Side-chain chemistry of a minibinder against a cyclic nucleotide-binding domain-containing protein

The site on this cyclic nucleotide-binding domain-containing protein posed a mixed chemical problem. Its strands presented nonpolar side chains beside an arginine, while its loops combined acidic residues, aromatic rings, glycines and exposed backbone. A binder had to cover the nonpolar surface without leaving the neighboring polar groups cut off from both water and a bonding partner.

The target sequence was: MIEIMSSSIFDQLRPKASASRSFEKGEYLFHQGDSIHVLALVVEGYVHLMRFQEDGHSAVLQRAGPMSVLAEASVFSEKYHCDAIAMTAGRALFVPIGTLRQLLEREPAFALEWINHISGELKKVRTRAEILALRSVGARLDAWITVNEGLLPPKGQWKSLAAEIGVSPEALYREIARRPASSR

The starting design was a helical minibinder of 70 residues: MSEFEKFFTPEERVLIRFRQRFHKVMRENEKRREALREAGMDGEAEKLPDLVPLYLRLKRFLRKVLEAMR

Structure prediction before any mutation:
């Protein structure tokens, strides 16, 4: 699923990029309240969209890995509603918002692919909400696996998986350890 | 001026450069914390300040100053 989405909208946007920038772990790509001038395409690394509360607690709104579009839900707002923080070193490309708007207005095939991409992201958010309504770690993991092609992600991604299904990494690791290898 | 900065106003560029410069300071602080933990000096690692709250306060102040100068 992710590869299909990346090759349809990411690949169409990539040649329209007019700037690139490397980033380091912990670096902010933008802050809440910054004006929106560009759409970011993550080529390498992982970037999270986060909102921080006044008391220091945070929520992850989007996890953008390689070959993904970052903060596409914000592109028609004037200012960002969240921070973007690099979770690893990496690189991003940048497409001017004006260029994106011209594509949407003048290229019906692109506009349809954009709508399809946004619809796919909406379905992911809805699925996550349904997973978070389940009570047990086992039920949440089963539901996630079912939606994600019946496979557990590589072990290096299990901390991110725990965050996605709203459980502690320790709870997820215990659940995975209880399971037969064939059920992974 | 980087090709990325071309998309931003002069005031926004000041904020971007501040963010980039302060990030180097935060990174070095976290490297020191990690080195202390690897040496078994967890207590000393926890004494290092968390620079993220300071960064966010300074960024907000700088934005306010730049807005007042417009």
């Amino acid at each position: 699923m992710i590869e299909i989405m990346s090759s349809s909208i990411f690949d169409q946007l990539r040649p329209k990029a007019s700037a690139s920038r490397s980033f380091e772990k912990g670096e902010y790509l933008f802050h809440q309240g910054d004006s929106i001038h560009v759409l970011a395409l993550v080529v390498e690394g992982y970037v999270h969209l986060m909102r921080f509360q006044e008391d220091g607690h945070s929520a992850v709104l989007q996890r953008a890995g390689p070959m993904s579009v970052l903060a596409e839900a914000s592109v028609f707002s004037e200012k960002y509603h969240c921070d973007a923080i690099a979770m690893t070193a990496g690189r991003a490309l940048f497409v001017p918002i004006g260029t994106l708007r011209q594509l949407l207005e003048r290229e019906p095939a692109f506009a349809l692919e954009w709508i399809n991409h946004i619809s796919g992201e909406l379905k992911k958010v809805r699925t996550r909400a349904e997973i978070l309504a389940l009570r047990s770690v086992g039920a949440r993991l089963d539901a996630w696996i079912t939606v994600n092609e019946g496979l557990l992600p590589p072990k290096g991604q299990w901390k991110s998986l725990a965050a996605e299904i709203g459980v502690s990494p320790e709870a997820l690791y215990r659940e995975i350890a209880r399971r037969p290898a064939s059920s992974r | 001026m980087s090709e990325f900065e071309k998309f931003f106003t002069p005031e926004e560029r000041v904020l971007i450069r501040f963010r980039q410069r302060f990030h180097k300071v935060m990174r070095e602080n976290e490297k020191r914390r990690e080195a202390l933990r690897e040496a078994g000096m967890d207590g000393e690692a926890e004494k290092l300040p968390d620079l993220v709250p300071l960064y966010l306060r300074l960024k907000r102040f700088l934005r306010k100053v730049l807005e007042a100068m417009r």

All structures and effects on binding were computed rather than measured, and reflect a structure prediction model's assessment of the interface.

At the start, binder Glu3, Phe4 and Phe7 on helix 1 faced the target's strands. Helix 2 ran along the target's loops, and helix 4 met the loop stretch from Tyr28 to Asp34. Each trial was made on the best design so far and compared with it.

In trial 1, Phe7→His gave much lower predicted affinity. Binder Phe7 had rested against target Ala19, Val38 and Pro96, and the variant could not be placed on the target with confidence. A smaller, polar imidazole was probably a poor match for this nonpolar patch, and Phe7 stayed.

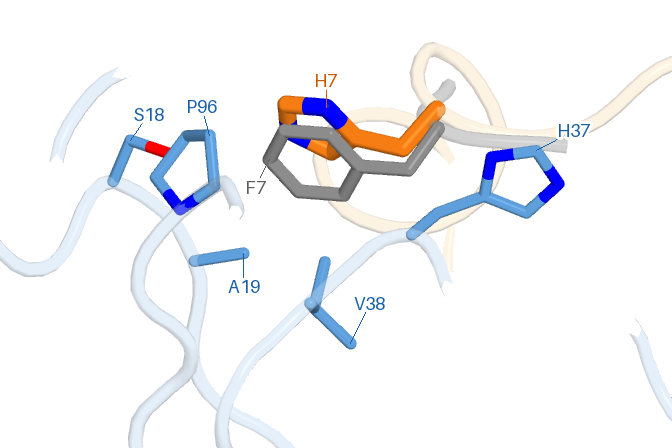
Phe7→His is laid onto the earlier pose near target Ala19, Val38 and Pro96, with the old side chain gray, the new one orange and target residues blue. Throughout, dashed lines are the polar contacts of just the one model drawn; a bond that most other predictions lack is treated as absent in the text.

Trial 2, Phe7→Ala/Lys59→Arg, was predicted to be harmful. Alanine left only a methyl group where the ring had covered the strand patch, while arginine replaced a helix 4 lysine that had touched target His31. No reliable pose emerged. Lost nonpolar contact was a plausible cause, but this trial could not separate the substitutions, and neither was kept.

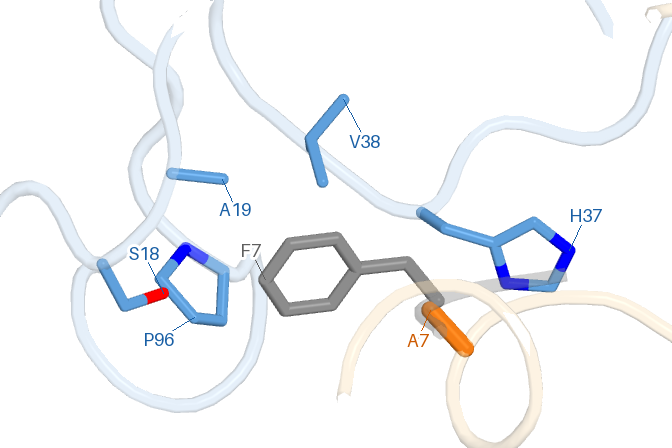
Phe7→Ala is overlaid on the earlier pose beside target Ala19, Val38 and Pro96.

Glu3→Tyr, in trial 3, was expected to hurt binding. Binder Glu3 had lain against target Ala19 and hydrogen-bonded to the backbone of Ser20. The bulky phenol may have been unable to reproduce that bond, although the variant's placement was too uncertain to tell. Glu3 remained.

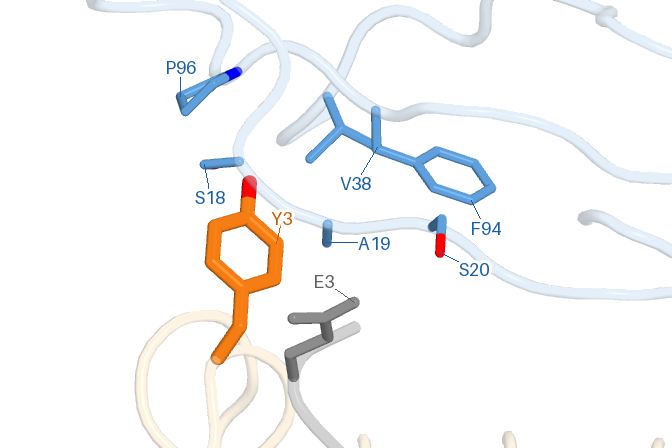
Glu3→Tyr is superimposed on the earlier pose near target Ala19 and Ser20.

Trial 4 made Phe4→Trp, a predicted loss. Binder Phe4 had sat against target Arg21 and Phe94, suitable partners for an aromatic ring. Tryptophan was aromatic too, yet gave no dependable pose, suggesting that its larger double ring fitted poorly. It was dropped.

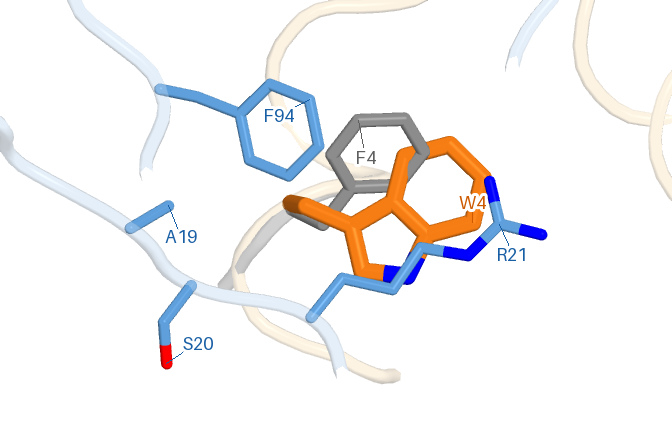
Phe4→Trp is shown with target Arg21 and Phe94.

In trial 5, His23→Phe/Arg63→Lys raised predicted affinity. Binder His23 had hydrogen-bonded to target Glu24 and touched Gly26 and Glu27; phenylalanine gave up the bond and lay against all three. Binder Arg63 had touched target Gly33, bonded to the Gln32 backbone and formed a salt bridge with Asp34, whereas lysine only bonded to the Gly33 backbone. Binder Phe7 also lost contact with target Ala19. A phenyl ring may have suited the surface left open by glycine, but neither substitution could be credited alone. Both were carried forward.

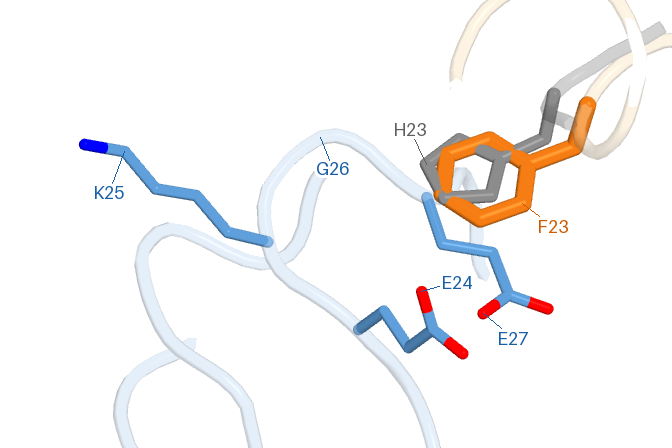
His23→Phe is shown beside target Glu24, Lys25, Gly26 and Glu27.

Gln20→Leu, in trial 6, was predicted to diminish binding greatly. Binder Gln20, on helix 2, had only grazed target Arg21, and the variant had no trustworthy placement. So light a contact did not explain the size of the loss, though a polar amide may have been easier to accommodate beside a charged group. Gln20 was retained.

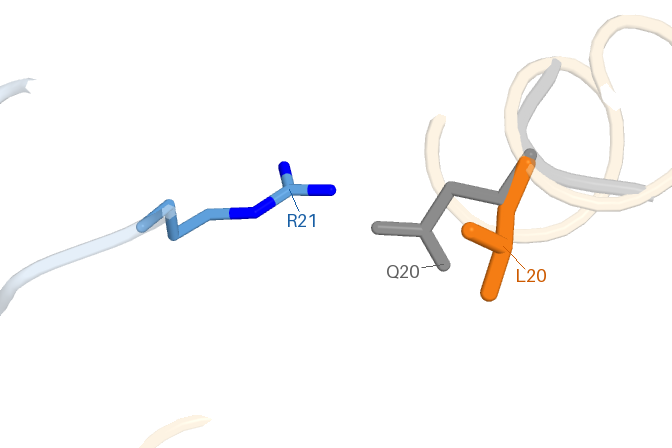
Gln20→Leu is laid onto the earlier pose next to target Arg21.

Trial 7, Ala45→Val, lowered predicted affinity and was set aside. Neither side chain at this helix 3 position made a lasting contact with the target, so the interface offered no explanation. Valine's weaker preference for helices might have affected the binder's own fold.

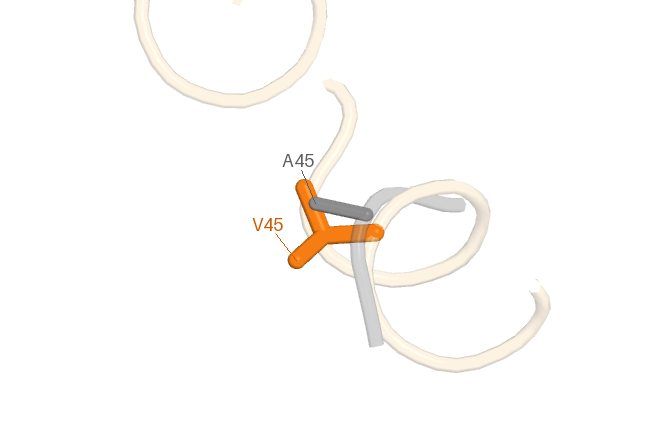
Ala45→Val is shown with no target residue near enough to draw.

Trial 8 combined Phe7→Ile/Arg19→His and produced a large predicted loss. Binder Phe7 had covered target Val38 and Pro96. Binder Arg19, despite lying near the like charge of target Arg21, had leaned on Tyr28, bonded to its backbone and paired with Asp34. The variant could not be positioned reliably. Isoleucine lacked the flat ring and histidine lacked arginine's reach and steady charge, so either could have been responsible. Both were discarded.

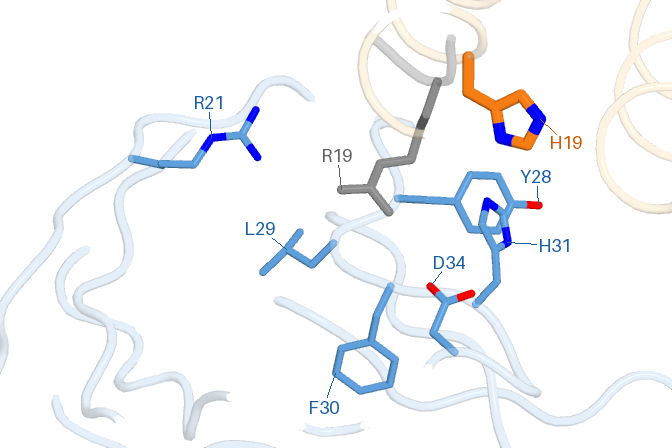
Arg19→His is overlaid on the earlier pose among target Arg21, Tyr28 and Asp34.

In trial 9, Phe23→Tyr was expected to hurt badly. Binder Phe23 had lain across target Glu24, Gly26 and Glu27, and adding a hydroxyl left the binding pose unresolved. The extra length or polarity may have disturbed how the ring sat on this loop. Phe23 stayed.

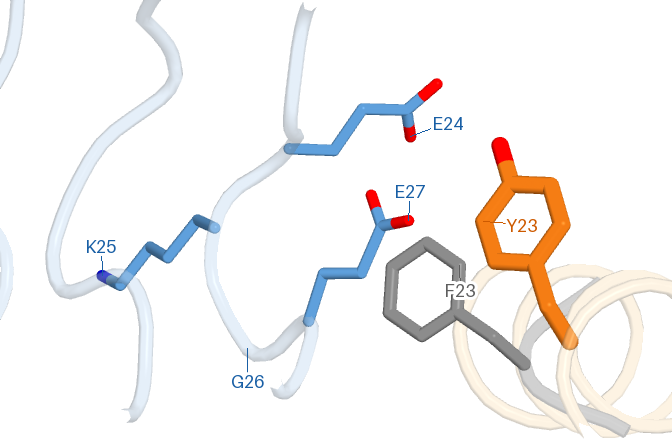
Phe23→Tyr is superimposed on the earlier pose at target Glu24, Gly26 and Glu27.

Predicted affinity was lower with Tyr55→Asn in trial 10. Binder Tyr55, on helix 4, had contacted target Tyr28 and His31 and hydrogen-bonded to the latter; asparagine merely touched His31. The pose shifted, and binder Arg19 moved away from target Arg21 and Tyr28 toward His31, losing its bond to the Tyr28 backbone. Tyr55 therefore seemed to help align the binder on the loop, and it was kept.

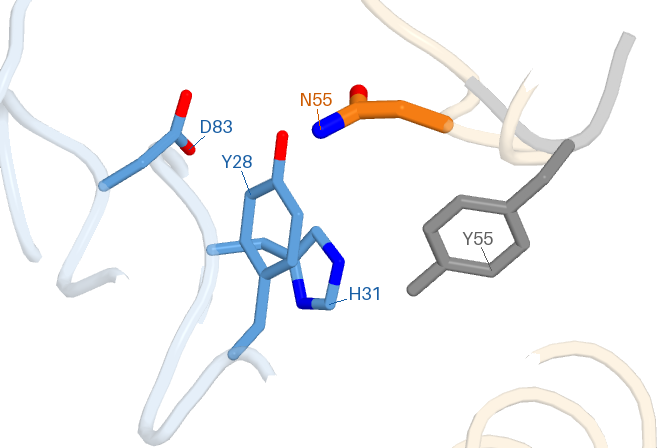
Tyr55→Asn is shown near target Tyr28 and His31, with the old binder laid onto the new pose.

Trial 11, Gln20→Phe, was predicted to be very harmful. Glutamine's glancing contact with target Arg21 again explained little, and the variant had no convincing pose. Since both leucine and phenylalanine fared poorly, this position appeared to disfavor hydrophobic side chains. The best design so far was unchanged.

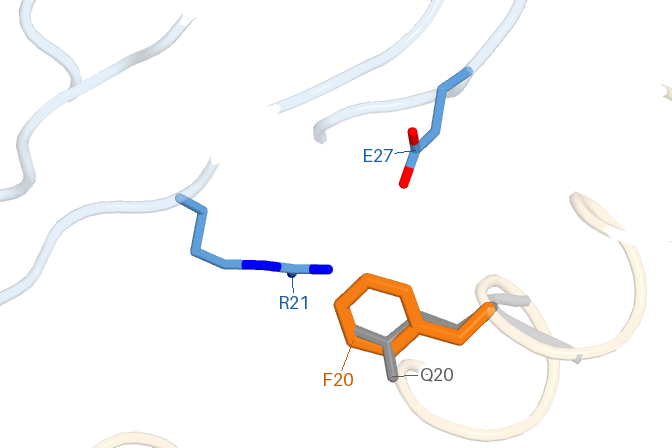
Gln20→Phe is laid onto the earlier pose beside target Arg21 and Glu27.

Phe4→Tyr, in trial 12, was predicted to boost binding. Tyrosine met target Arg21 and Phe94 just as phenylalanine had, so no new contact accounted for the gain. Taken with the tryptophan result, this suggested that a single ring fitted best, with the hydroxyl perhaps suiting the polar surroundings of Arg21. Tyr4 entered the best design so far.

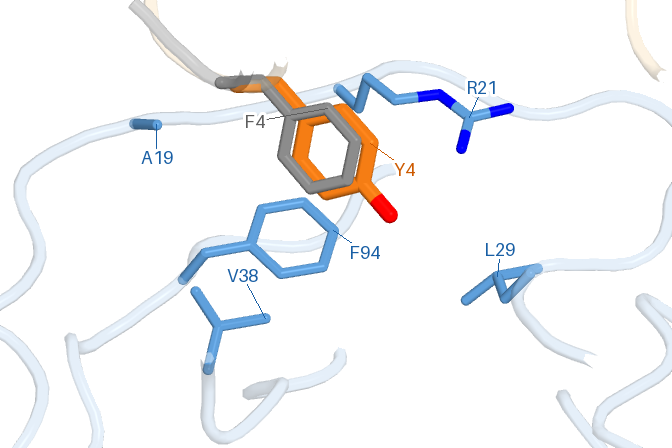
Phe4→Tyr is shown with target Arg21, Leu29 and Phe94.

In trial 13, Phe7→Ser/Arg27→His sharply lowered predicted affinity. Binder Phe7 had contacted target Ala19, Val38 and Pro96 in the preceding model, and binder Arg27 had formed a salt bridge with target Glu24. The variant's placement was uncertain. Small, polar serine probably left the patch uncovered, and histidine was unlikely to sustain the charge pair, but their shares of the loss were unknown. Neither was adopted.

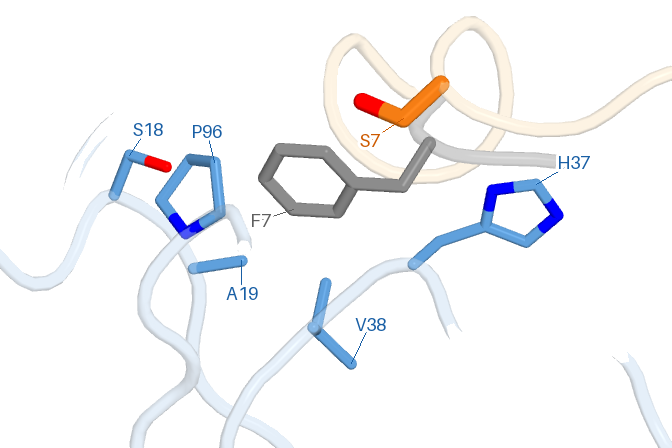
Phe7→Ser is overlaid on the earlier pose near target Ala19, Val38 and Pro96.

Trial 14 made Lys59→Arg alone, for a predicted gain. Arginine preserved the contact with target His31 and added a salt bridge to Asp34. Binder Lys63 also paired with Asp34, while binder Arg19 lost its bridge to it. The longer reach of arginine may have helped helix 4 engage this acid. Arg59 was carried forward, and the result pointed to Phe7→Ala as the likely liability in trial 2, although the background had changed.

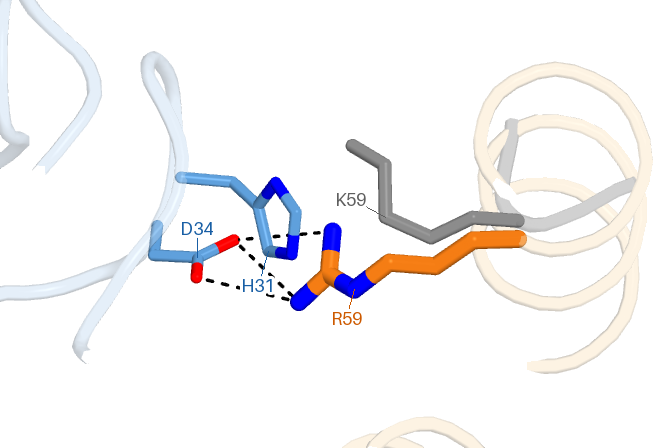
Lys59→Arg is shown with target His31 and Asp34.

Phe23→Tyr/Leu56→Ser, in trial 15, was predicted to diminish binding severely and was not kept. Binder Tyr23 retained the ring's loop contacts and added hydrogen bonds to target Glu24 and the Lys25 backbone, while serine lost the contact that binder Leu56 had made with target Tyr28. Elsewhere, binder Phe7 gained contact with target Ala19, and binder Arg59 bonded to target His31. The added bonds thus did not translate into higher predicted affinity. Tyr23 alone had fared badly in trial 9, so the cost of Ser56 remained unclear.

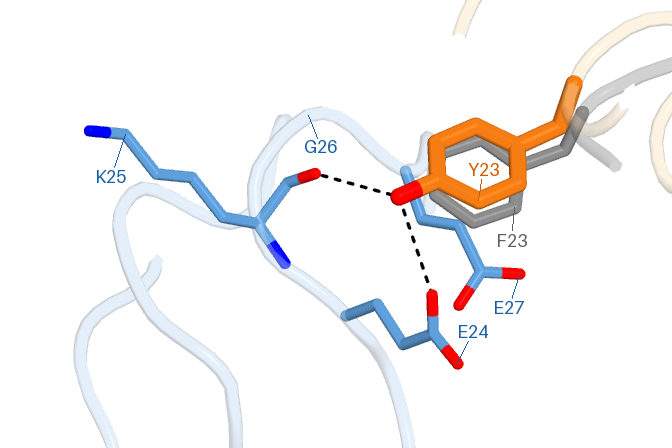
Phe23→Tyr is shown beside target Glu24, Lys25, Gly26 and Glu27.

The best design overall carried Phe4→Tyr/His23→Phe/Lys59→Arg/Arg63→Lys, with a confidently modelled interface and much higher predicted affinity than the start. Its sequence was: MSEYEKFFTPEERVLIRFRQRFFKVMRENEKRREALREAGMDGEAEKLPDLVPLYLRLRRFLKKVLEAMR

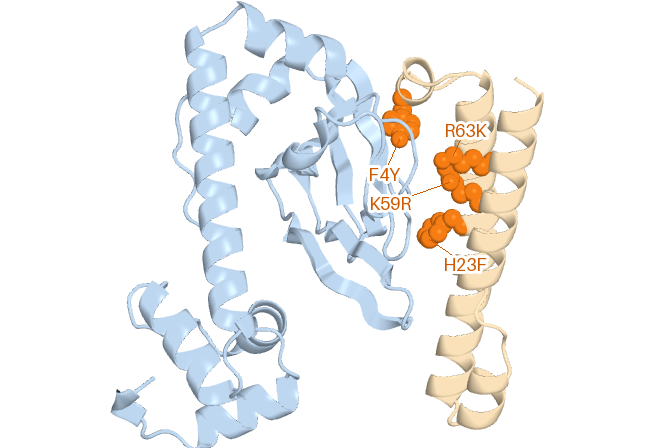
The final complex is shown with the target pale blue, the binder pale orange and the side chains that differ from the start as orange spheres.

On the target's strands, the predictions favored single aromatic rings: binder Tyr4 against Arg21 and Phe94, and binder Phe7 over Val38 and Pro96. On its loops, they favored a plain phenyl ring at binder position 23, across Glu24, Gly26 and Glu27, and a tyrosine at position 55, against Tyr28 and His31. Positive side chains met the target's acids, with binder Arg59 and Lys63 at Asp34 and binder Arg27 at Glu24, though only Arg59 was tested alone. Binder Arg19 bonded to the backbone of target Tyr28 and Leu29, binder Leu56 touched Tyr28, and the untested binder Phe8 and Glu12 engaged target His37.

The predictions argued against giving up the ring at binder positions 7 or 55, and against tryptophan at 4, tyrosine at 3 or 23, hydrophobic replacements for Gln20 and valine at 45. The preferences were local: the same added hydroxyl was expected to help at position 4 and to hurt greatly at position 23.